A binder for this site on a GNAT acetyltransferase domain-containing protein faces a mixed surface of nonpolar side chains, charged groups and exposed backbone. Covering the nonpolar parts releases water, but any polar group buried along with them needs a new partner.

Target sequence: MDQPNYRIEPQTPPLGDFLRLRKITGLTVYSEEAAQEGLKGTIAAATVYYGEQVVGIGRLVGDGGCVFVICDIAVDPVHQGNGLGKAIMASLMDYVQNNLKSKAYVMIIADLPANKLYEQFGFEATAPDSIGMAYRVP

Starting binder: NDVFDPDDPNDRAFLRLAQRAKENGMTFLELLRKLWDKASAGSEAAAELHSLIFSDTSDVSDDEKLARAQRMDELFDEVMSQ

Here is the predicted structure of the unmutated complex.
Amino acid sequence: MDQPNYRIEPQTPPLGDFLRLRKITGLTVYSEEAAQEGLKGTIAAATVYYGEQVVGIGRLVGDGGCVFVICDIAVDPVHQGNGLGKAIMASLMDYVQNNLKSKAYVMIIADLPANKLYEQFGFEATAPDSIGMAYRVP
Amino acid sequence: NDVFDPDDPNDRAFLRLAQRAKENGMTFLELLRKLWDKASAGSEAAAELHSLIFSDTSDVSDDEKLARAQRMDELFDEVMSQ
């Protein structure tokens, strides 16, 4: 009898797994203090388990009412190609669609070509009226 | 590949499954958790549907993806009837 491989939960990623998954996927590694404080700001999350091991994460952060960002989508390279990122994104968008107030503004910085898939969730590029801009604190 | 491709039949089936969950009063997360619980309790249909959702499609032809999509629809109906 086949057993399910992956269990997805709406819980905030544990600090250690958050830091580890960002490191092994090539994302910026925050200080433990910044990550601990940042995780407190989690509005919604998806955390994917393989057995007891956290192998995928994603978060929705924001002010709780008006402005939100989907961020920190990371899947352990060993488990990539199994649809985990898609399930994480779909789960976060279910939260957005069912819980956020009318006119809430949800942003994502999309690595190309992922922008085409986000359009199916209703995202639109802000160009040409505006562009996304980013600053990394040294 | 964990990035959605709108031309990929498996990705279209994934998004359709999310829409069917919504039509049945569930979020996609609630559907995934229901599949986990039912499969853990011995439902073969839930286990197969879960496996198809979390499958590696890197070596799967478009024709096979379409067949899997139809199978996913049948399994959804079976699971909802349990």
């Amino acid at each position: 009898m086949d057993q399910p491989n992956y269990r997805i939960e709406p819980q905030t990623p544990p600090l250690g797994d958050f830091l580890r998954l960002r490191k092994i996927t090539g994302l910026t590694v925050y200080s433990e203090e910044a990550a601990q404080e940042g995780l407190k700001g989690t509005i919604a999350a998806a955390t994917v388990y393989y057995g007891e091991q956290v192998v995928g994460i994603g978060r929705l952060v924001g002010d709780g009412g008006c402005v939100f960002v989907i961020c920190d989508i990371a899947v352990d390279p060993v488990h990539q190609g199994n649809g985990l990122g898609k399930a994480i994104m779909a789960s976060l968008m279910d939260y957005v669609q069912n819980n956020l107030k009318s006119k809430a503004y949800v942003m994502i910085i999309a690595d190309l070509p992922a922008n085409k898939l986000y359009e199916q969730f209703g995202f639109e590029a802000t160009a040409p009226d505006s562009i996304g801009m980013a600053y990394r604190v040294p | 590949n964990d990035v959605f491709d709108p031309d990929d039949p498996n990705d279209r089936a994934f998004l359709r499954l999310a829409q069917r969950a919504k039509e049945n009063g569930m979020t996609f997360l609630e559907l995934l958790r229901k599949l986990w619980d039912k499969a853990s309790a011995g439902s073969e249909a839930a286990a197969e549907l879960h496996s198809l959702i979390f499958s590696d499609t890197s070596d799967v032809s478009d024709d096979e993806k379409l067949a899997r999509a139809q199978r996913m629809d049948e399994l959804f109906d079976e699971v909802m009837s349990q």

Every structure and effect here comes from modelling and comparing interfaces by computer, not from measurement. At the start, the binder's first helix lies near target Lys86 and Phe121, while its second and third reach the target's N-terminal segment. Each trial mutates the parent sequence, meaning the best design so far.

## Trial 1: A18Y

What does A18Y, in the first helix, do?

Prediction: Binding is computed to be much stronger. Binder Ala18 has no steady partner, whereas Tyr18 lies against target Ala90, Asp94 and Phe121 and hydrogen-bonds to Asp94 and Gln97. Binder Lys22 also gains a bond to Gln97. The ring probably fills vacant space while its hydroxyl serves polar neighbors. This becomes the parent sequence.

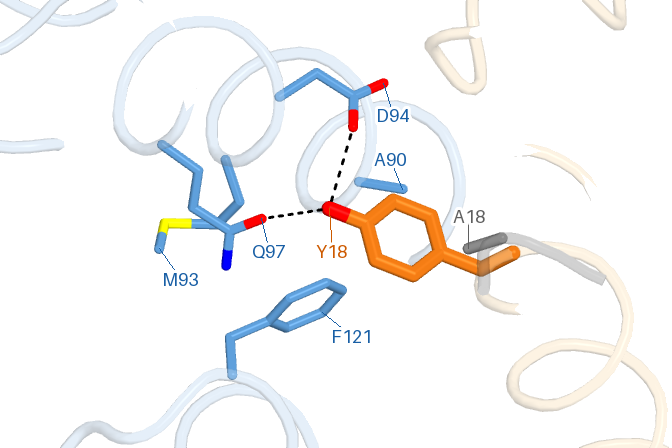
A18Y, old side chain gray and new orange, with target Ala90, Asp94, Gln97 and Phe121 in blue. These views use one predicted model apiece and draw its polar contacts as dashes; the text follows the consensus of the predictions, so the two can differ.

## Trial 2: K22Q

What happens when K22Q removes a charge one turn along?

Prediction: Computed binding is about the same, so the parent sequence stays. Either side chain hydrogen-bonds to target Gln97, suggesting that this contact needs no charge.

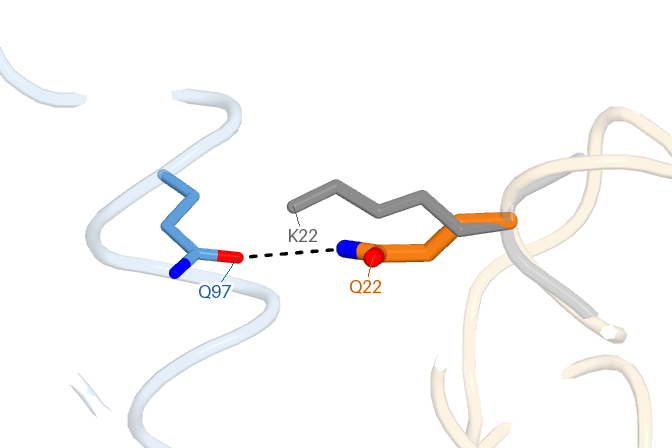
K22Q beside target Gln97.

## Trial 3: S55G

How does a binder loop respond to S55G?

Prediction: Modelled affinity is essentially unchanged, and Ser55 remains. Serine and glycine both only graze target Gly81 and Asn82, so there is apparently little to lose.

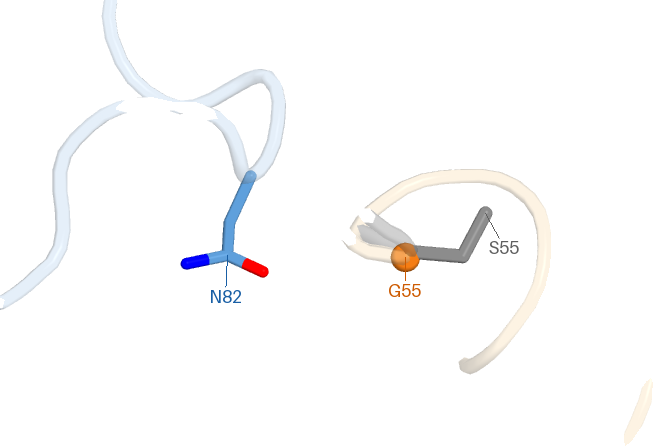
S55G near target Asn82.

## Trial 4: F28V

What follows from F28V, in the second helix?

Prediction: The mutation is predicted to weaken binding greatly. Binder Phe28 covers target Ala87 and Ala90. Valine keeps Ala90 and the backbone hydrogen bond to target Asp94, and touches Ser91 and Asp94, but leaves Ala87. A broad ring probably suits the shallow surface formed by these alanines.

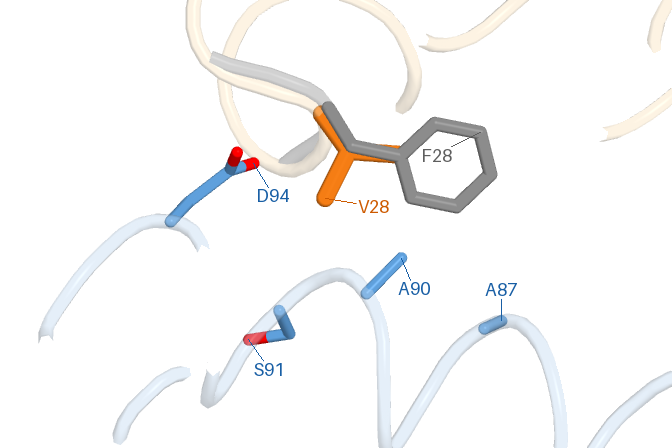
F28V with target Ala87, Ala90, Ser91 and Asp94.

## Trial 5: L15Y

How does L15Y, another ring on the first helix, fare?

Prediction: Computed affinity is lower. Binder Leu15 touches target Gln120; tyrosine keeps that contact, hydrogen-bonds to the Gln120 backbone and reaches target Phe121. These added contacts do not explain the loss.

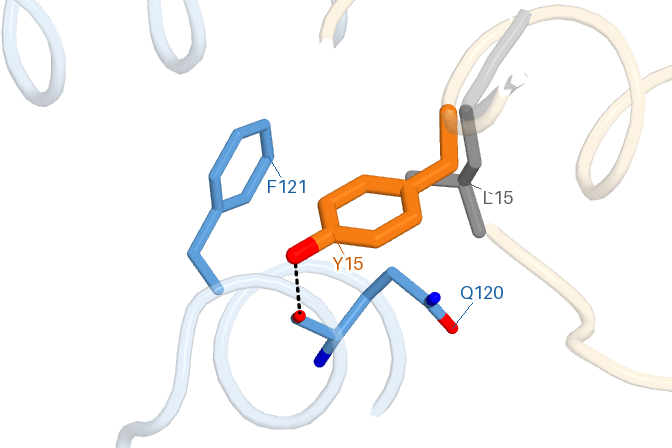
L15Y beside target Gln120 and Phe121.

## Trial 6: Y18F

What if Y18F removes only the hydroxyl?

Prediction: This is computed to be unfavorable. Binder Phe18 still meets target Ala90 and Phe121 but cannot hydrogen-bond to Asp94 or Gln97, and binder Lys22 loses its bond to Gln97 too. The hydroxyl therefore seems to supply part of tyrosine's advantage.

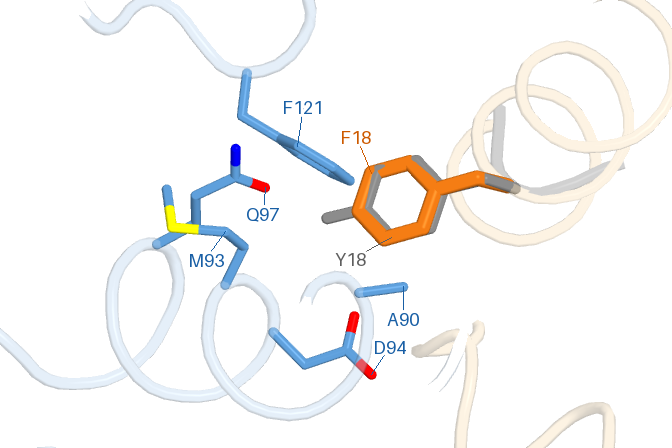
Y18F with target Ala90, Asp94, Gln97 and Phe121.

## Trial 7: L29K

What comes of adding a charge to the second helix with L29K?

Prediction: Expected binding is far weaker. Binder Leu29 rests on target Ile8 and Pro10, both nonpolar and plausibly poor company for a charge. The mutant cannot be placed reliably on the target, so its contacts are unknown.

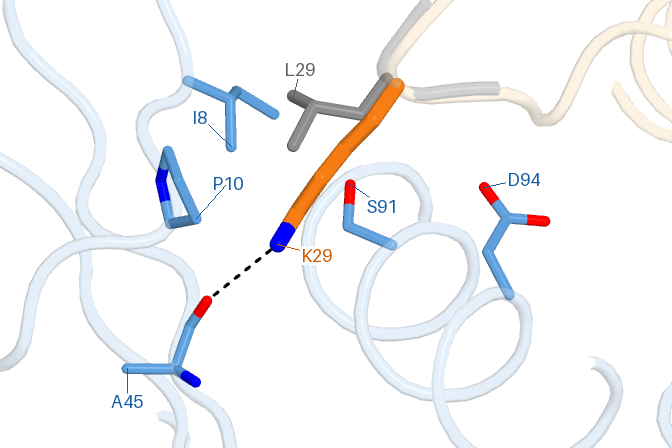
L29K with target Ile8, Pro10, Ser91 and Asp94.

## Trial 8: H50L

How does H50L, in the third helix, affect binding?

Prediction: It brings a predicted loss. Binder His50 sits against target Pro4 and Tyr6 and hydrogen-bonds to the Tyr6 backbone. Leucine holds no lasting contact, and binder Ala39 loses Pro4. Exposed backbone probably calls for a polar partner here.

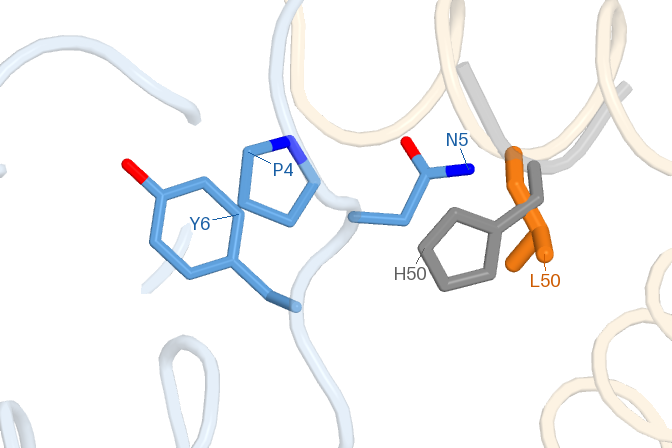
H50L near target Pro4, Asn5 and Tyr6.

## Trial 9: F4L+Y18T+T27I

What does F4L+Y18T+T27I do across two loops and the first helix?

Prediction: Modelled affinity is much lower. In the parent sequence, Phe4 touches target Lys86, Lys116, Leu117 and Gln120, while binder Tyr18 and Thr27 both engage target Asp94. The mutant complex is too uncertain to interpret. Losing two rings may matter, but no single mutation can be blamed.

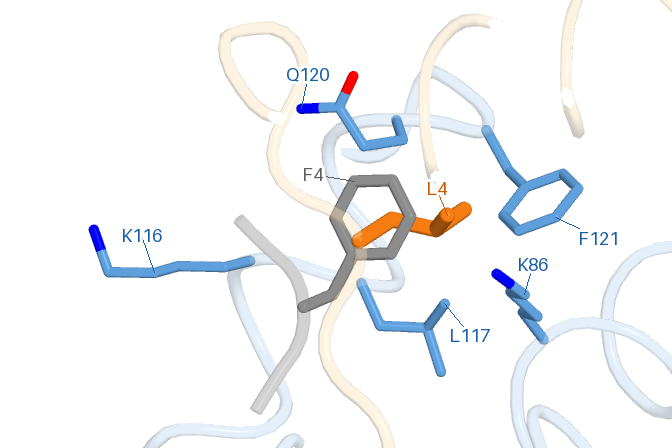
F4L with target Lys86, Lys116, Leu117 and Gln120.

## Trial 10: V3I+K22M+A39K

Where does V3I+K22M+A39K lead?

Prediction: The set is predicted to weaken binding. Binder Ile3 touches target Pro113 as valine does, but Met22 loses lysine's bond to target Gln97. In the second helix, Lys39 trades alanine's contact with target Pro4 for a brush with Asn5, and binder Trp36 leaves target Pro4 and Tyr6. Any of these losses could contribute.

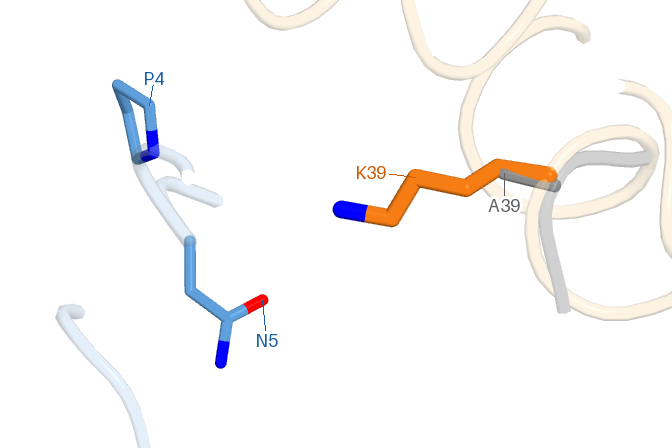
A39K near target Pro4 and Asn5.

## Trial 11: L15M+K22Y+D56N

What is the joint effect of L15M+K22Y+D56N?

Prediction: There is a large predicted gain. Binder Met15 keeps leucine's contact with target Gln120 and adds Phe121. Binder Tyr22 hydrogen-bonds to target Asp94 and Asn98 instead of Gln97, while binder Tyr18 lets go of Asp94. In a binder loop, Asn56 bonds to the backbone of target Gly81, which Asp56 only skims; an amide can donate a hydrogen bond where a carboxylate cannot. Credit cannot be divided, and all three enter the parent sequence.

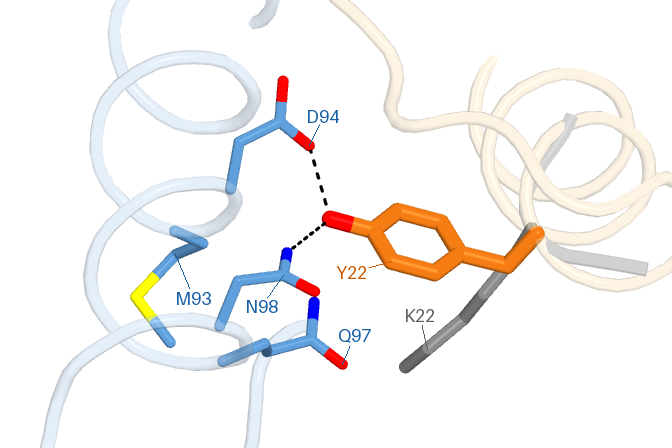
K22Y with target Met93, Asp94, Gln97 and Asn98.

## Trial 12: F14M

What happens when F14M swaps a first-helix ring for a flexible chain?

Prediction: Binding is computed to be much weaker. Binder Phe14 spans target Lys86, Ala87 and Ala90, whereas methionine retains only Ala87. It probably lacks the breadth to cover this face of the target helix.

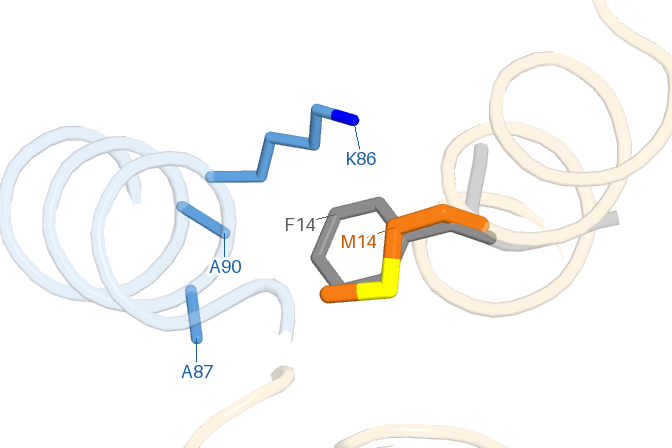
F14M beside target Lys86, Ala87 and Ala90.

## Trial 13: L29K

How does L29K behave in the new parent sequence?

Prediction: It is computed to be strongly unfavorable again. Binder Leu29 now touches target Ile8 and Ser91. Lysine keeps Ser91 and the backbone bond to target Asp94, but leaves Ile8 to lie against Asp94. The nearby acid apparently cannot repay the lost nonpolar contact.

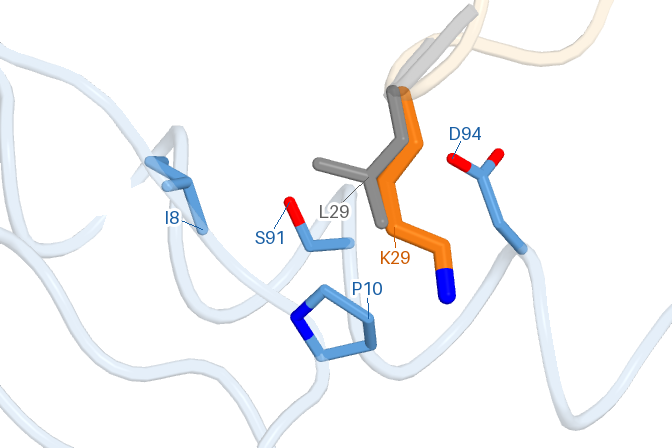
L29K near target Ile8, Pro10, Ser91 and Asp94.

## Trial 14: V3E

What does V3E do in the binder's opening loop?

Prediction: Expected affinity holds about level, and Val3 stays. Both side chains touch target Pro113, which suggests an undemanding contact.

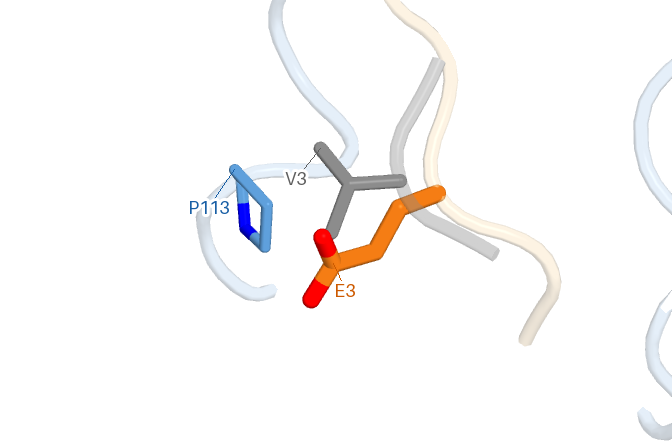
V3E beside target Pro113.

## Trial 15: M15S+L29I+F54I

How does M15S+L29I+F54I, spread over three helices, turn out?

Prediction: The predicted loss is large. The mutations alter binder Met15 against target Gln120 and Phe121, Leu29 against target Ile8 and Ser91, and Phe54 against target Tyr6, Leu84 and Ala87. Reduced nonpolar coverage is plausible, but no dependable arrangement emerges and the effects cannot be separated.

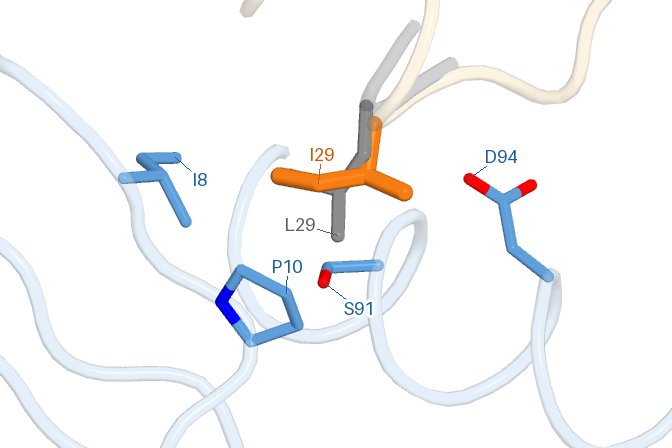
L29I with target Ile8, Pro10, Ser91 and Asp94.

## Trial 16: F14L

What about F14L, which supplies a branched side chain?

Prediction: Modelled binding is far weaker. Binder Leu14 only brushes target Lys86 and loses phenylalanine's contacts with Ala87 and Ala90. Together with methionine, this suggests that nonpolar character is insufficient without the ring's shape.

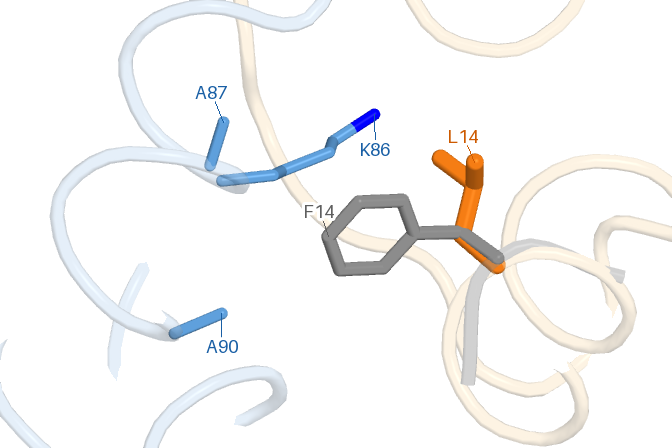
F14L beside target Lys86, Ala87 and Ala90.

## Trial 17: T27Q

What results from T27Q, just before the second helix?

Prediction: Computed affinity is much lower. Binder Thr27 touches target Asp94; glutamine also reaches Asn98, and binder Tyr22 loses its hydrogen bonds to both. The longer side chain probably displaces the tyrosine from its partners.

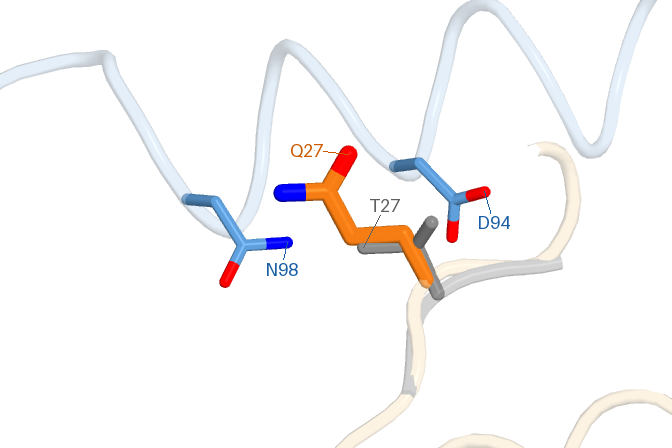
T27Q with target Asp94 and Asn98.

## The resulting design

The best design comes from trial 11 and carries L15M+A18Y+K22Y+D56N. Its interface is modelled with confidence, and its predicted binding is much stronger than the starting binder's.

Final binder: NDVFDPDDPNDRAFMRLYQRAYENGMTFLELLRKLWDKASAGSEAAAELHSLIFSNTSDVSDDEKLARAQRMDELFDEVMSQ

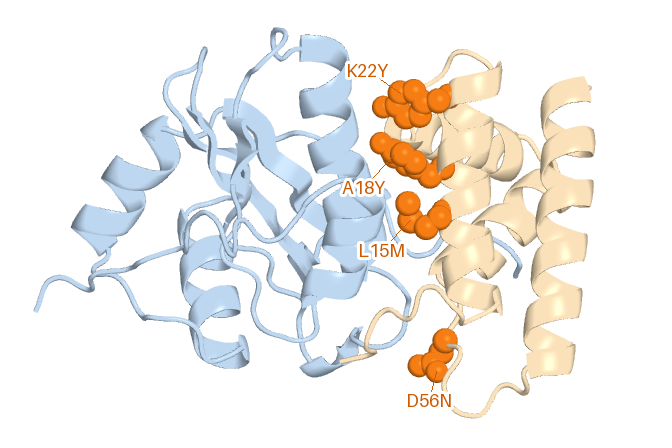
The final complex, target pale blue and binder pale orange, with the side chains of L15M+A18Y+K22Y+D56N as orange spheres.

## What this target wants

The predictions favor broad rings, binder Phe14 and Phe28, over target Ala87 and Ala90, and a nonpolar Leu29 against target Ile8. Polar patches suit rings that also hydrogen-bond: binder Tyr18 at target Gln97, and binder His50 at the backbone of target Tyr6. Binder Met15, Tyr22 and Asn56 are favored as a group. Binder Phe4, Trp36 and Phe54 add further coverage, and Asp11 forms a salt bridge with target Lys86, though none is tested alone.

On the binder, the predictions argue against aliphatic replacements at 14, 28 or 50, lysine at 29, tyrosine at 15, and glutamine at 27, where compact threonine seems to leave room for Tyr22. Positions 3 and 55 appear tolerant of the single mutations tried.